Client: A tryptophan, the bulkiest of side chains, sits among the strands of my target site, on the P/Homo B domain of the Schizosaccharomyces pombe dibasic-processing endoprotease.

The target is: VNPQTWLIAPEINVNKSFGSVNNETITEMVSEFTVTKDMIEKSNFKRLEHVTVRVCIPFNRRGALEILLESPSGIRSILASERPYDENSKGFLDWTFMTVQHWAEPPEGVWKLLVNDRSGGKHEGTFENWQLALWGESEN

My starting minibinder, 79 residues long, is: GPKVTVEENDEYVVFTQTRSADVTLKKGLEHMKKMKGMTLDEIVEYLDALPKKPGEVQYLVKFDEDGKAVDINFAQSSN

Predicted complex (target, then binder):
């Protein structure tokens, strides 16, 4: 029997504009959260299975956004790709992404969310917030 | 018409399917596990057979040299 456990990180408020901003072009945004040993112990987290990331990123061309998650091991998963036909003008409002690409990786350490504007500054929006969650097995 | 929209780029294929926002993460994980090892055509057939409800669900899939799905990510929004 493999009981399930989870570790829900606090929501991270970034609240930074990007894309075409104040006579600048800011196409790459990074935000970090560190999963500590104490968090792992409190969750009785034994083995990582999947990871979820909830975001709020209003942006006036959703298909221009690329979102990557980098684990403490330095492995990157693609949560959202550039999609030229996705013309949605609201962005990722309260979207949850899930990846299994970090299965069995050590969960402790720095997780990075990379939010990239692939339009080259033709559009604008705000990286408001995100929330990491780790899902996996415990051992009792 | 097709129930699943397919969009390709250099690294992966994106399958977009309309469904309700109440698709649970557990069900999403079950679909991802089922699709691992499938070809693109098998994934289209599998997803087309699922119930449709309002909302958006996306699967980002990488295929190996044999055309088999090896990495899958899932995303959803509320309606």
């Amino acid at each position: 029997v493999n009981p399930q456990t989870w570790l829900i990180a606090p929501e991270i408020n970034v609240n930074k504009s990007f894309g075409s901003v104040n006579n600048e072009t800011i196409t790459e945004m990074v935000s970090e959260f560190t999963v500590t040993k104490d968090m792992i112990e409190k969750s009785n987290f034994k083995r990582l299975e999947h990871v979820t990331v909830r975001v709020c990123i209003p942006f006036n061309r959703r298909g221009a956004l690329e979102i990557l998650l980098e684990s403490p091991s330095g492995i990157r998963s693609i949560l959202a790709s550039e999609r030229p036909y996705d013309e949605n003008s609201k962005g990722f409002l309260d979207w949850t992404f899930m990846t299994v690409q970090h299965w069995a990786e050590p969960p402790e350490g720095v997780w990075k969310l990379l939010v990239n504007d692939r339009s080259g500054g033709k559009h604008e929006g705000t990286f408001e917030n995100w929330q990491l969650a780790l899902w996996g097995e415990s051992e009792n | 018409g097709p129930k699943v929209t397919v969009e390709e780029n250099d690294e992966y294929v994106v399958f977009t399917q309309t469904r309700s926002a109440d698709v649970t993460l557990k069900k999403g994980l079950e679909h991802m596990k089922k699709m691992k090892g499938m070809t693109l055509d098998e994934i289209v057939e599998y997803l087309d057979a699922l119930p449709k409800k309002p909302g958006e669900v996306q699967y980002l899939v990488k295929f190996d040299e044999d055309g088999k799905a090896v990495d899958i990510n899932f995303a959803q929004s509320s309606n």

Consultant: The structures here are modelled, so read every effect on binding as a prediction rather than a measurement. All mutations are in the binder.

Client: Does Gln76Lys, in strand 4, bring stronger predicted binding than the start?

Consultant: Yes, and it becomes the current lead. The starting design has no reliable placement, whereas Lys76 pairs its backbone with that of target Thr96. That hydrogen bond needs no particular side chain, so it doesn't explain why lysine helps.

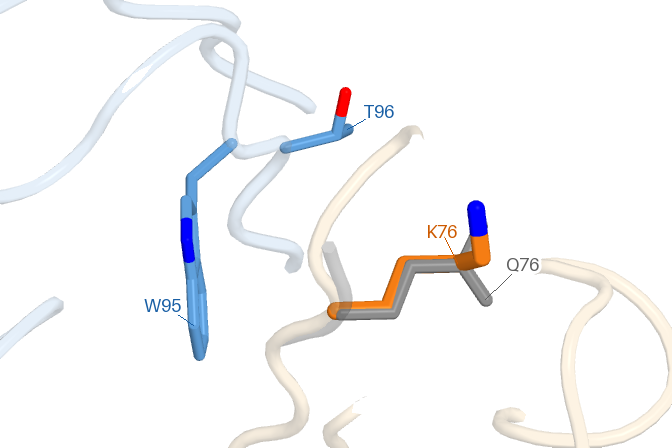
Gln76Lys near target Trp95 and Thr96, with the old side chain gray, the new one orange and target residues blue. Here and below, any dashes link polar atoms that lie close in one sampled model; the text counts only contacts that most of the models share.

Client: Does Asn73Ala, on the same strand, sacrifice binding strength?

Consultant: Yes, predicted strength drops. Binder Asn73 hydrogen-bonds to target Thr99 and the backbone of target Ile78. Alanine only grazes target Ile78 and Met98, apparently offering too little in exchange.

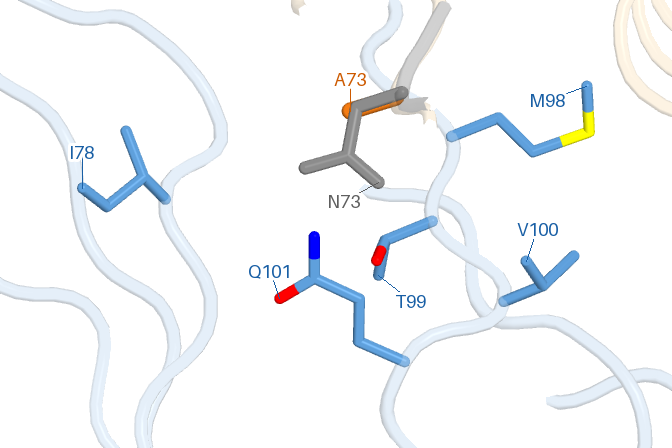
Asn73Ala beside target Ile78, Met98 and Thr99.

Client: Tell me whether Tyr12His, in strand 2, gains or loses affinity.

Consultant: Neither; predicted affinity is unchanged, and the current lead stands. Both rings rest against target Ile78. Histidine trades a hydrogen bond with target Gln101 for one with Ser81, which loses its bond to binder Asn9.

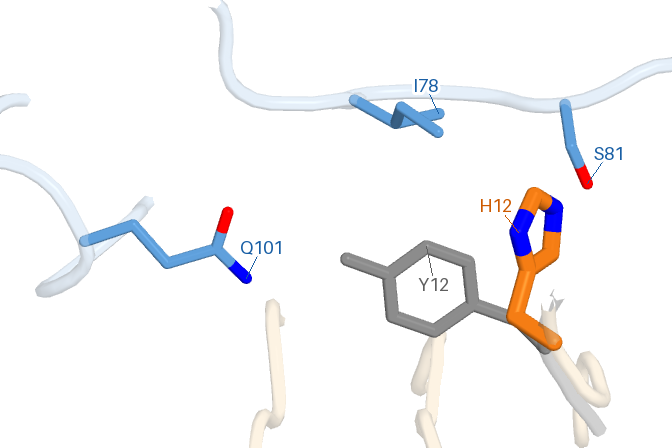
Tyr12His with target Ile78, Ser81 and Gln101.

Client: Is Ile72Leu, in strand 4, an improvement or a regression?

Consultant: Neither; modelled binding is on par, so isoleucine stays. Either isomer only brushes the target around Val100. Binder Leu60 gains contact with target Ser81, while binder Met32 loses target Val100.

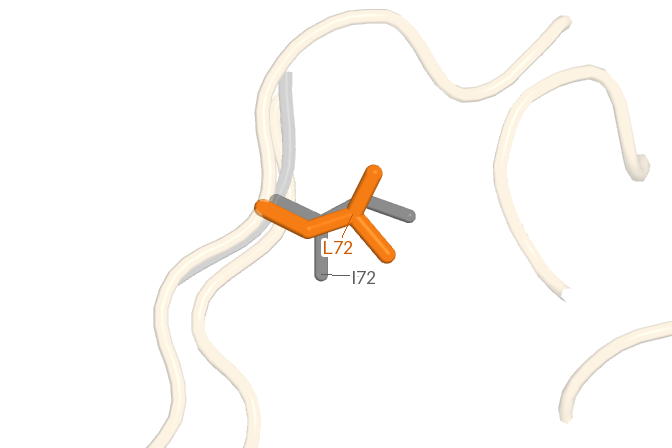
Ile72Leu, with no target residue near enough to draw.

Client: Comment on whether Tyr12His and Ile72Leu together favour or disfavour binding.

Consultant: They are predicted to do neither, and the pair is set aside. Binder His12 keeps target Ile78 but lacks tyrosine's hydrogen bond, and binder Leu72 still only skims target Val100.

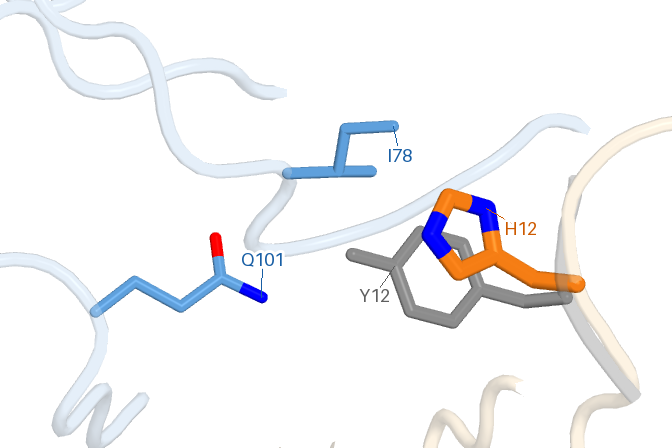
Tyr12His in the double variant, with target Ile78 and Gln101.

Client: Describe the change in predicted affinity from Lys36Asn, Lys52Asp and Asn73Ala.

Consultant: It holds steady, and none is kept. Binder loop positions 36 and 52 make no lasting target contact before or after. Alanine again forfeits asparagine's hydrogen bonds, but binder Ser78 gains one to target Thr96. That, or the more negative charge, might compensate.

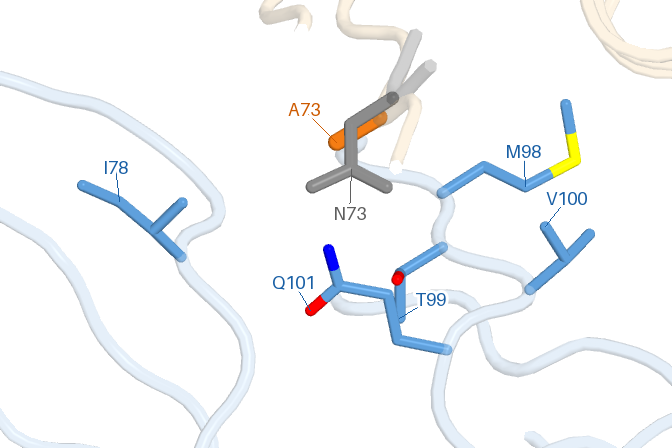
Asn73Ala in the triple variant, with target Ile78, Met98 and Thr99.

Client: Does Tyr12His with Leu40Lys bind more strongly than the current lead?

Consultant: Yes, slightly, by prediction, and both carry forward. Binder His12 lies against target Ile78 and hydrogen-bonds to Ser81 in place of Gln101. Position 40, in binder helix 2, has no stable target contact with either residue. Since histidine alone is neutral, lysine or the combination may supply the small gain, though the contacts don't show how.

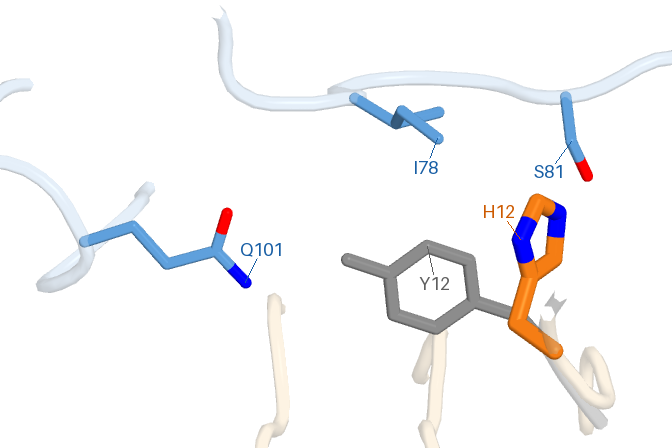
Tyr12His in the variant with Leu40Lys, beside target Ile78, Ser81 and Gln101.

Client: Does Ile72Leu sacrifice strength on this background?

Consultant: No, computed strength is preserved, though the mutation isn't adopted. Contact with target Val100 remains marginal. Binder Met32 reaches target Met98 and binder Asp71 hydrogen-bonds to target Gln101, without evident benefit.

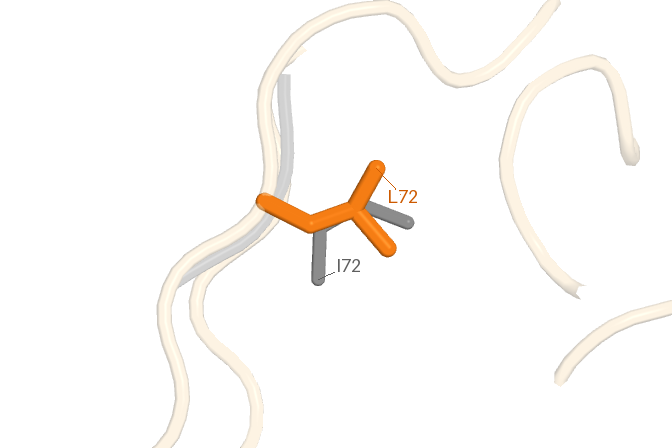
Ile72Leu, with no target residue within drawing range.

Client: Tell me whether Val14Leu with Lys26Glu gains or loses affinity.

Consultant: It loses predicted affinity. In binder strand 2, valine and leucine both lean on target Arg83, while position 26, in helix 1, has no steady partner on the target either way. Binder Glu7 loses its hydrogen bond to the backbone of target Tyr85, a plausible cost, but neither mutation can be singled out.

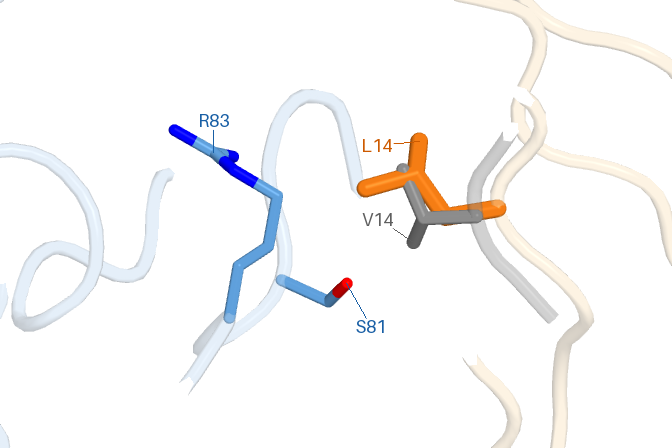
Val14Leu beside target Ser81 and Arg83.

Client: Is Asn73Ala an improvement or a regression over the current lead now?

Consultant: A predicted regression. The hydrogen bonds to target Ile78 and Thr99 disappear again, and binder Ser78 loses one to target Asp94. New bonds from binder Asn9 to target Ser81 and Glu82 seem insufficient to make up for them.

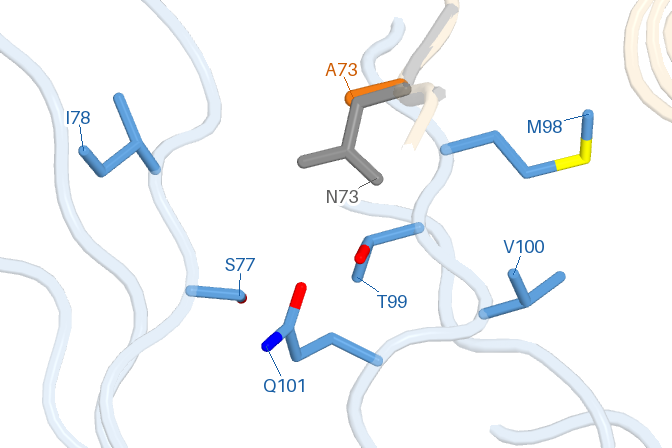
Asn73Ala among target Ser77, Ile78, Met98 and Thr99.

Client: Comment on whether Glu7Trp with Val14Gln favours or disfavours binding.

Consultant: The pair slightly disfavours modelled binding. Tryptophan, in binder strand 1, spreads across target Glu82 through Tyr85 but gives up glutamate's bond to the Tyr85 backbone. Binder Gln14 keeps contact with target Arg83 and adds a hydrogen bond. Both variants that lose the Tyr85 bond fare worse, hinting that it matters, although both also replace binder Val14.

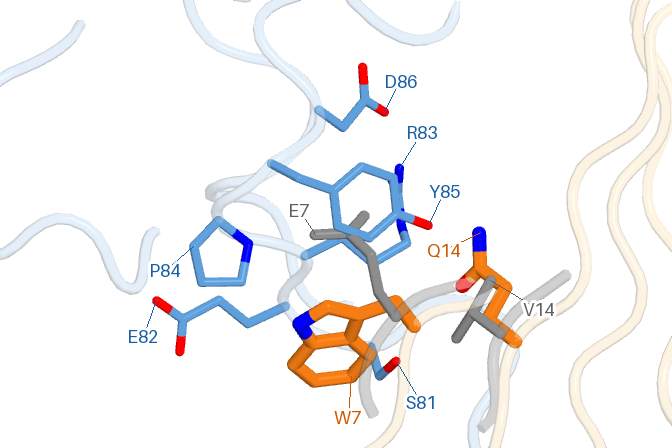
Glu7Trp and Val14Gln along target Ser81 through Asp86.

Client: Describe the change in predicted affinity from Leu29Trp, Asn73Val and Ser78His.

Consultant: It rises, making this the current lead. In binder helix 1, leucine touches target Met98, whereas tryptophan's broad ring also reaches Val100 and Trp103. Binder Val73 exchanges asparagine's hydrogen bonds for nonpolar contact with target Leu79. In a binder loop, His78 keeps the backbone pairing with target Asp94, drops serine's other bonds to it, and adds contact with target Arg54 and Trp95 plus a hydrogen bond to Thr96. This variant alone can't divide the credit.

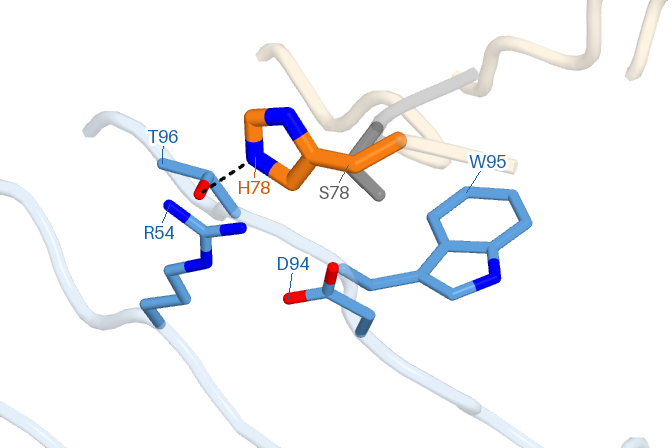
Ser78His with target Arg54, Asp94, Trp95 and Thr96.

Client: Does Val73Ala bring stronger binding?

Consultant: No, predicted binding weakens sharply. Alanine loses target Leu79 and scarcely reaches Ile78 and Met98. The position probably needs filling: asparagine can do it with hydrogen bonds and valine with branched hydrophobic bulk, but a lone methyl group offers neither.

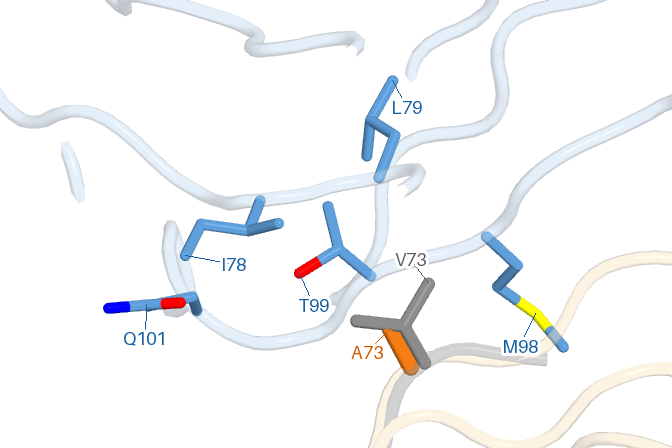
Val73Ala near target Ile78, Leu79 and Met98.

Client: Does His78Ser sacrifice strength?

Consultant: No, expected strength is preserved, and the current lead keeps histidine. Serine gives up the ring's wider contacts but regains its bonds to target Asp94, and the backbone pairing persists. The triple variant's gain therefore probably comes from binder Trp29, Val73 or both.

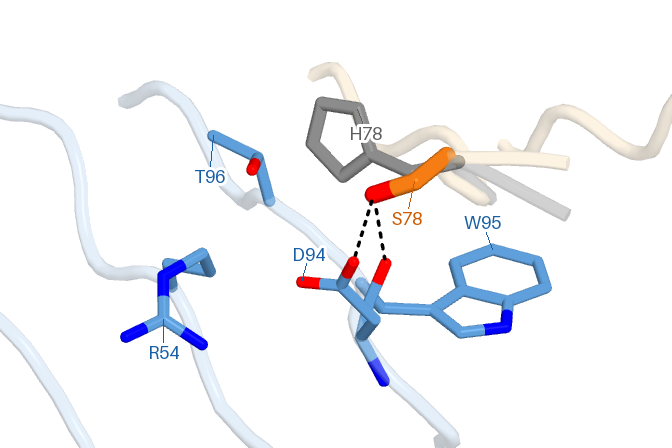
His78Ser with target Arg54, Asp94, Trp95 and Thr96.

Client: Tell me whether Asp71Val, in strand 4, gains or loses affinity.

Consultant: It gains a great deal of predicted affinity and becomes the current lead. Aspartate only grazes target Gln101, and valine only grazes Val100. The larger change is next door, where the backbone of binder Ile72 now hydrogen-bonds to target Thr99 and pairs with target Val100. Valine's branched side chain suits a strand much better than aspartate does, so it plausibly steadies this stretch and extends the pairing.

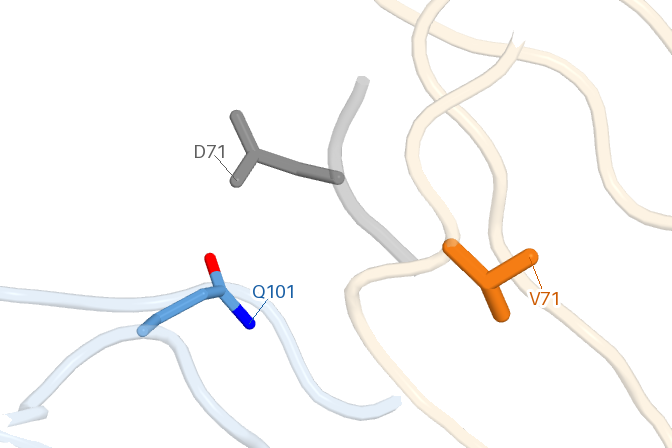
Asp71Val near target Gln101.

Client: Which design comes out best overall?

Consultant: That one, with a confidently modelled interface and far better predicted binding than the start. It carries Tyr12His, Leu29Trp, Leu40Lys, Asp71Val, Asn73Val, Gln76Lys and Ser78His.

Its sequence is: GPKVTVEENDEHVVFTQTRSADVTLKKGWEHMKKMKGMTKDEIVEYLDALPKKPGEVQYLVKFDEDGKAVVIVFAKSHN

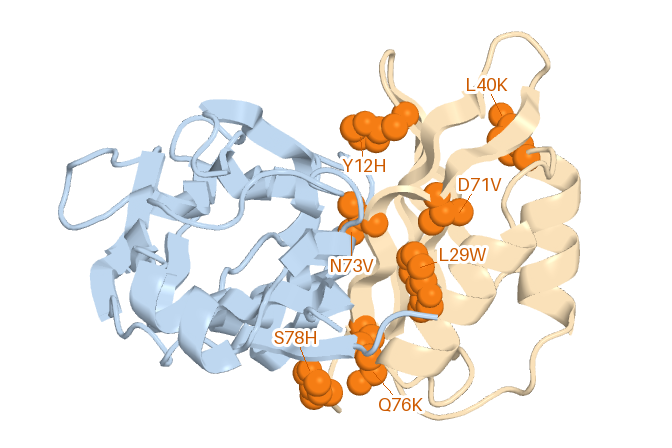
The final complex, with the target pale blue, the binder pale orange and mutated side chains as orange spheres.

Client: What does this target want from a binder?

Consultant: The predictions favour a strand laid along its own, with the backbones of binder positions 72, 74, 76 and 78 bonded to target Val100, Met98, Thr96 and Asp94, respectively. On the binder, they favour strand-forming valine at 71, lysine over glutamine at 76, and a compact hydrophobe at 73, where valine ends up against target Phe97. Position 78 accepts serine or histidine, and 72 tolerates leucine, at least beside Asp71.

Around that strand, the favoured design covers target Met98, Val100 and Trp103 with binder Trp29, and sets a ring at binder position 12 against target Ile78. Binder Glu56, Gln58, Ala75 and Ser77 surround target Trp95, and Glu56 forms a salt bridge with target Arg62, though no variant probes these positions.

The predictions argue against aspartate at binder position 71 and, in most backgrounds, alanine at 73. More tentatively, they favour keeping binder Glu7 and Val14 over placing larger side chains against target Arg83 and Tyr85.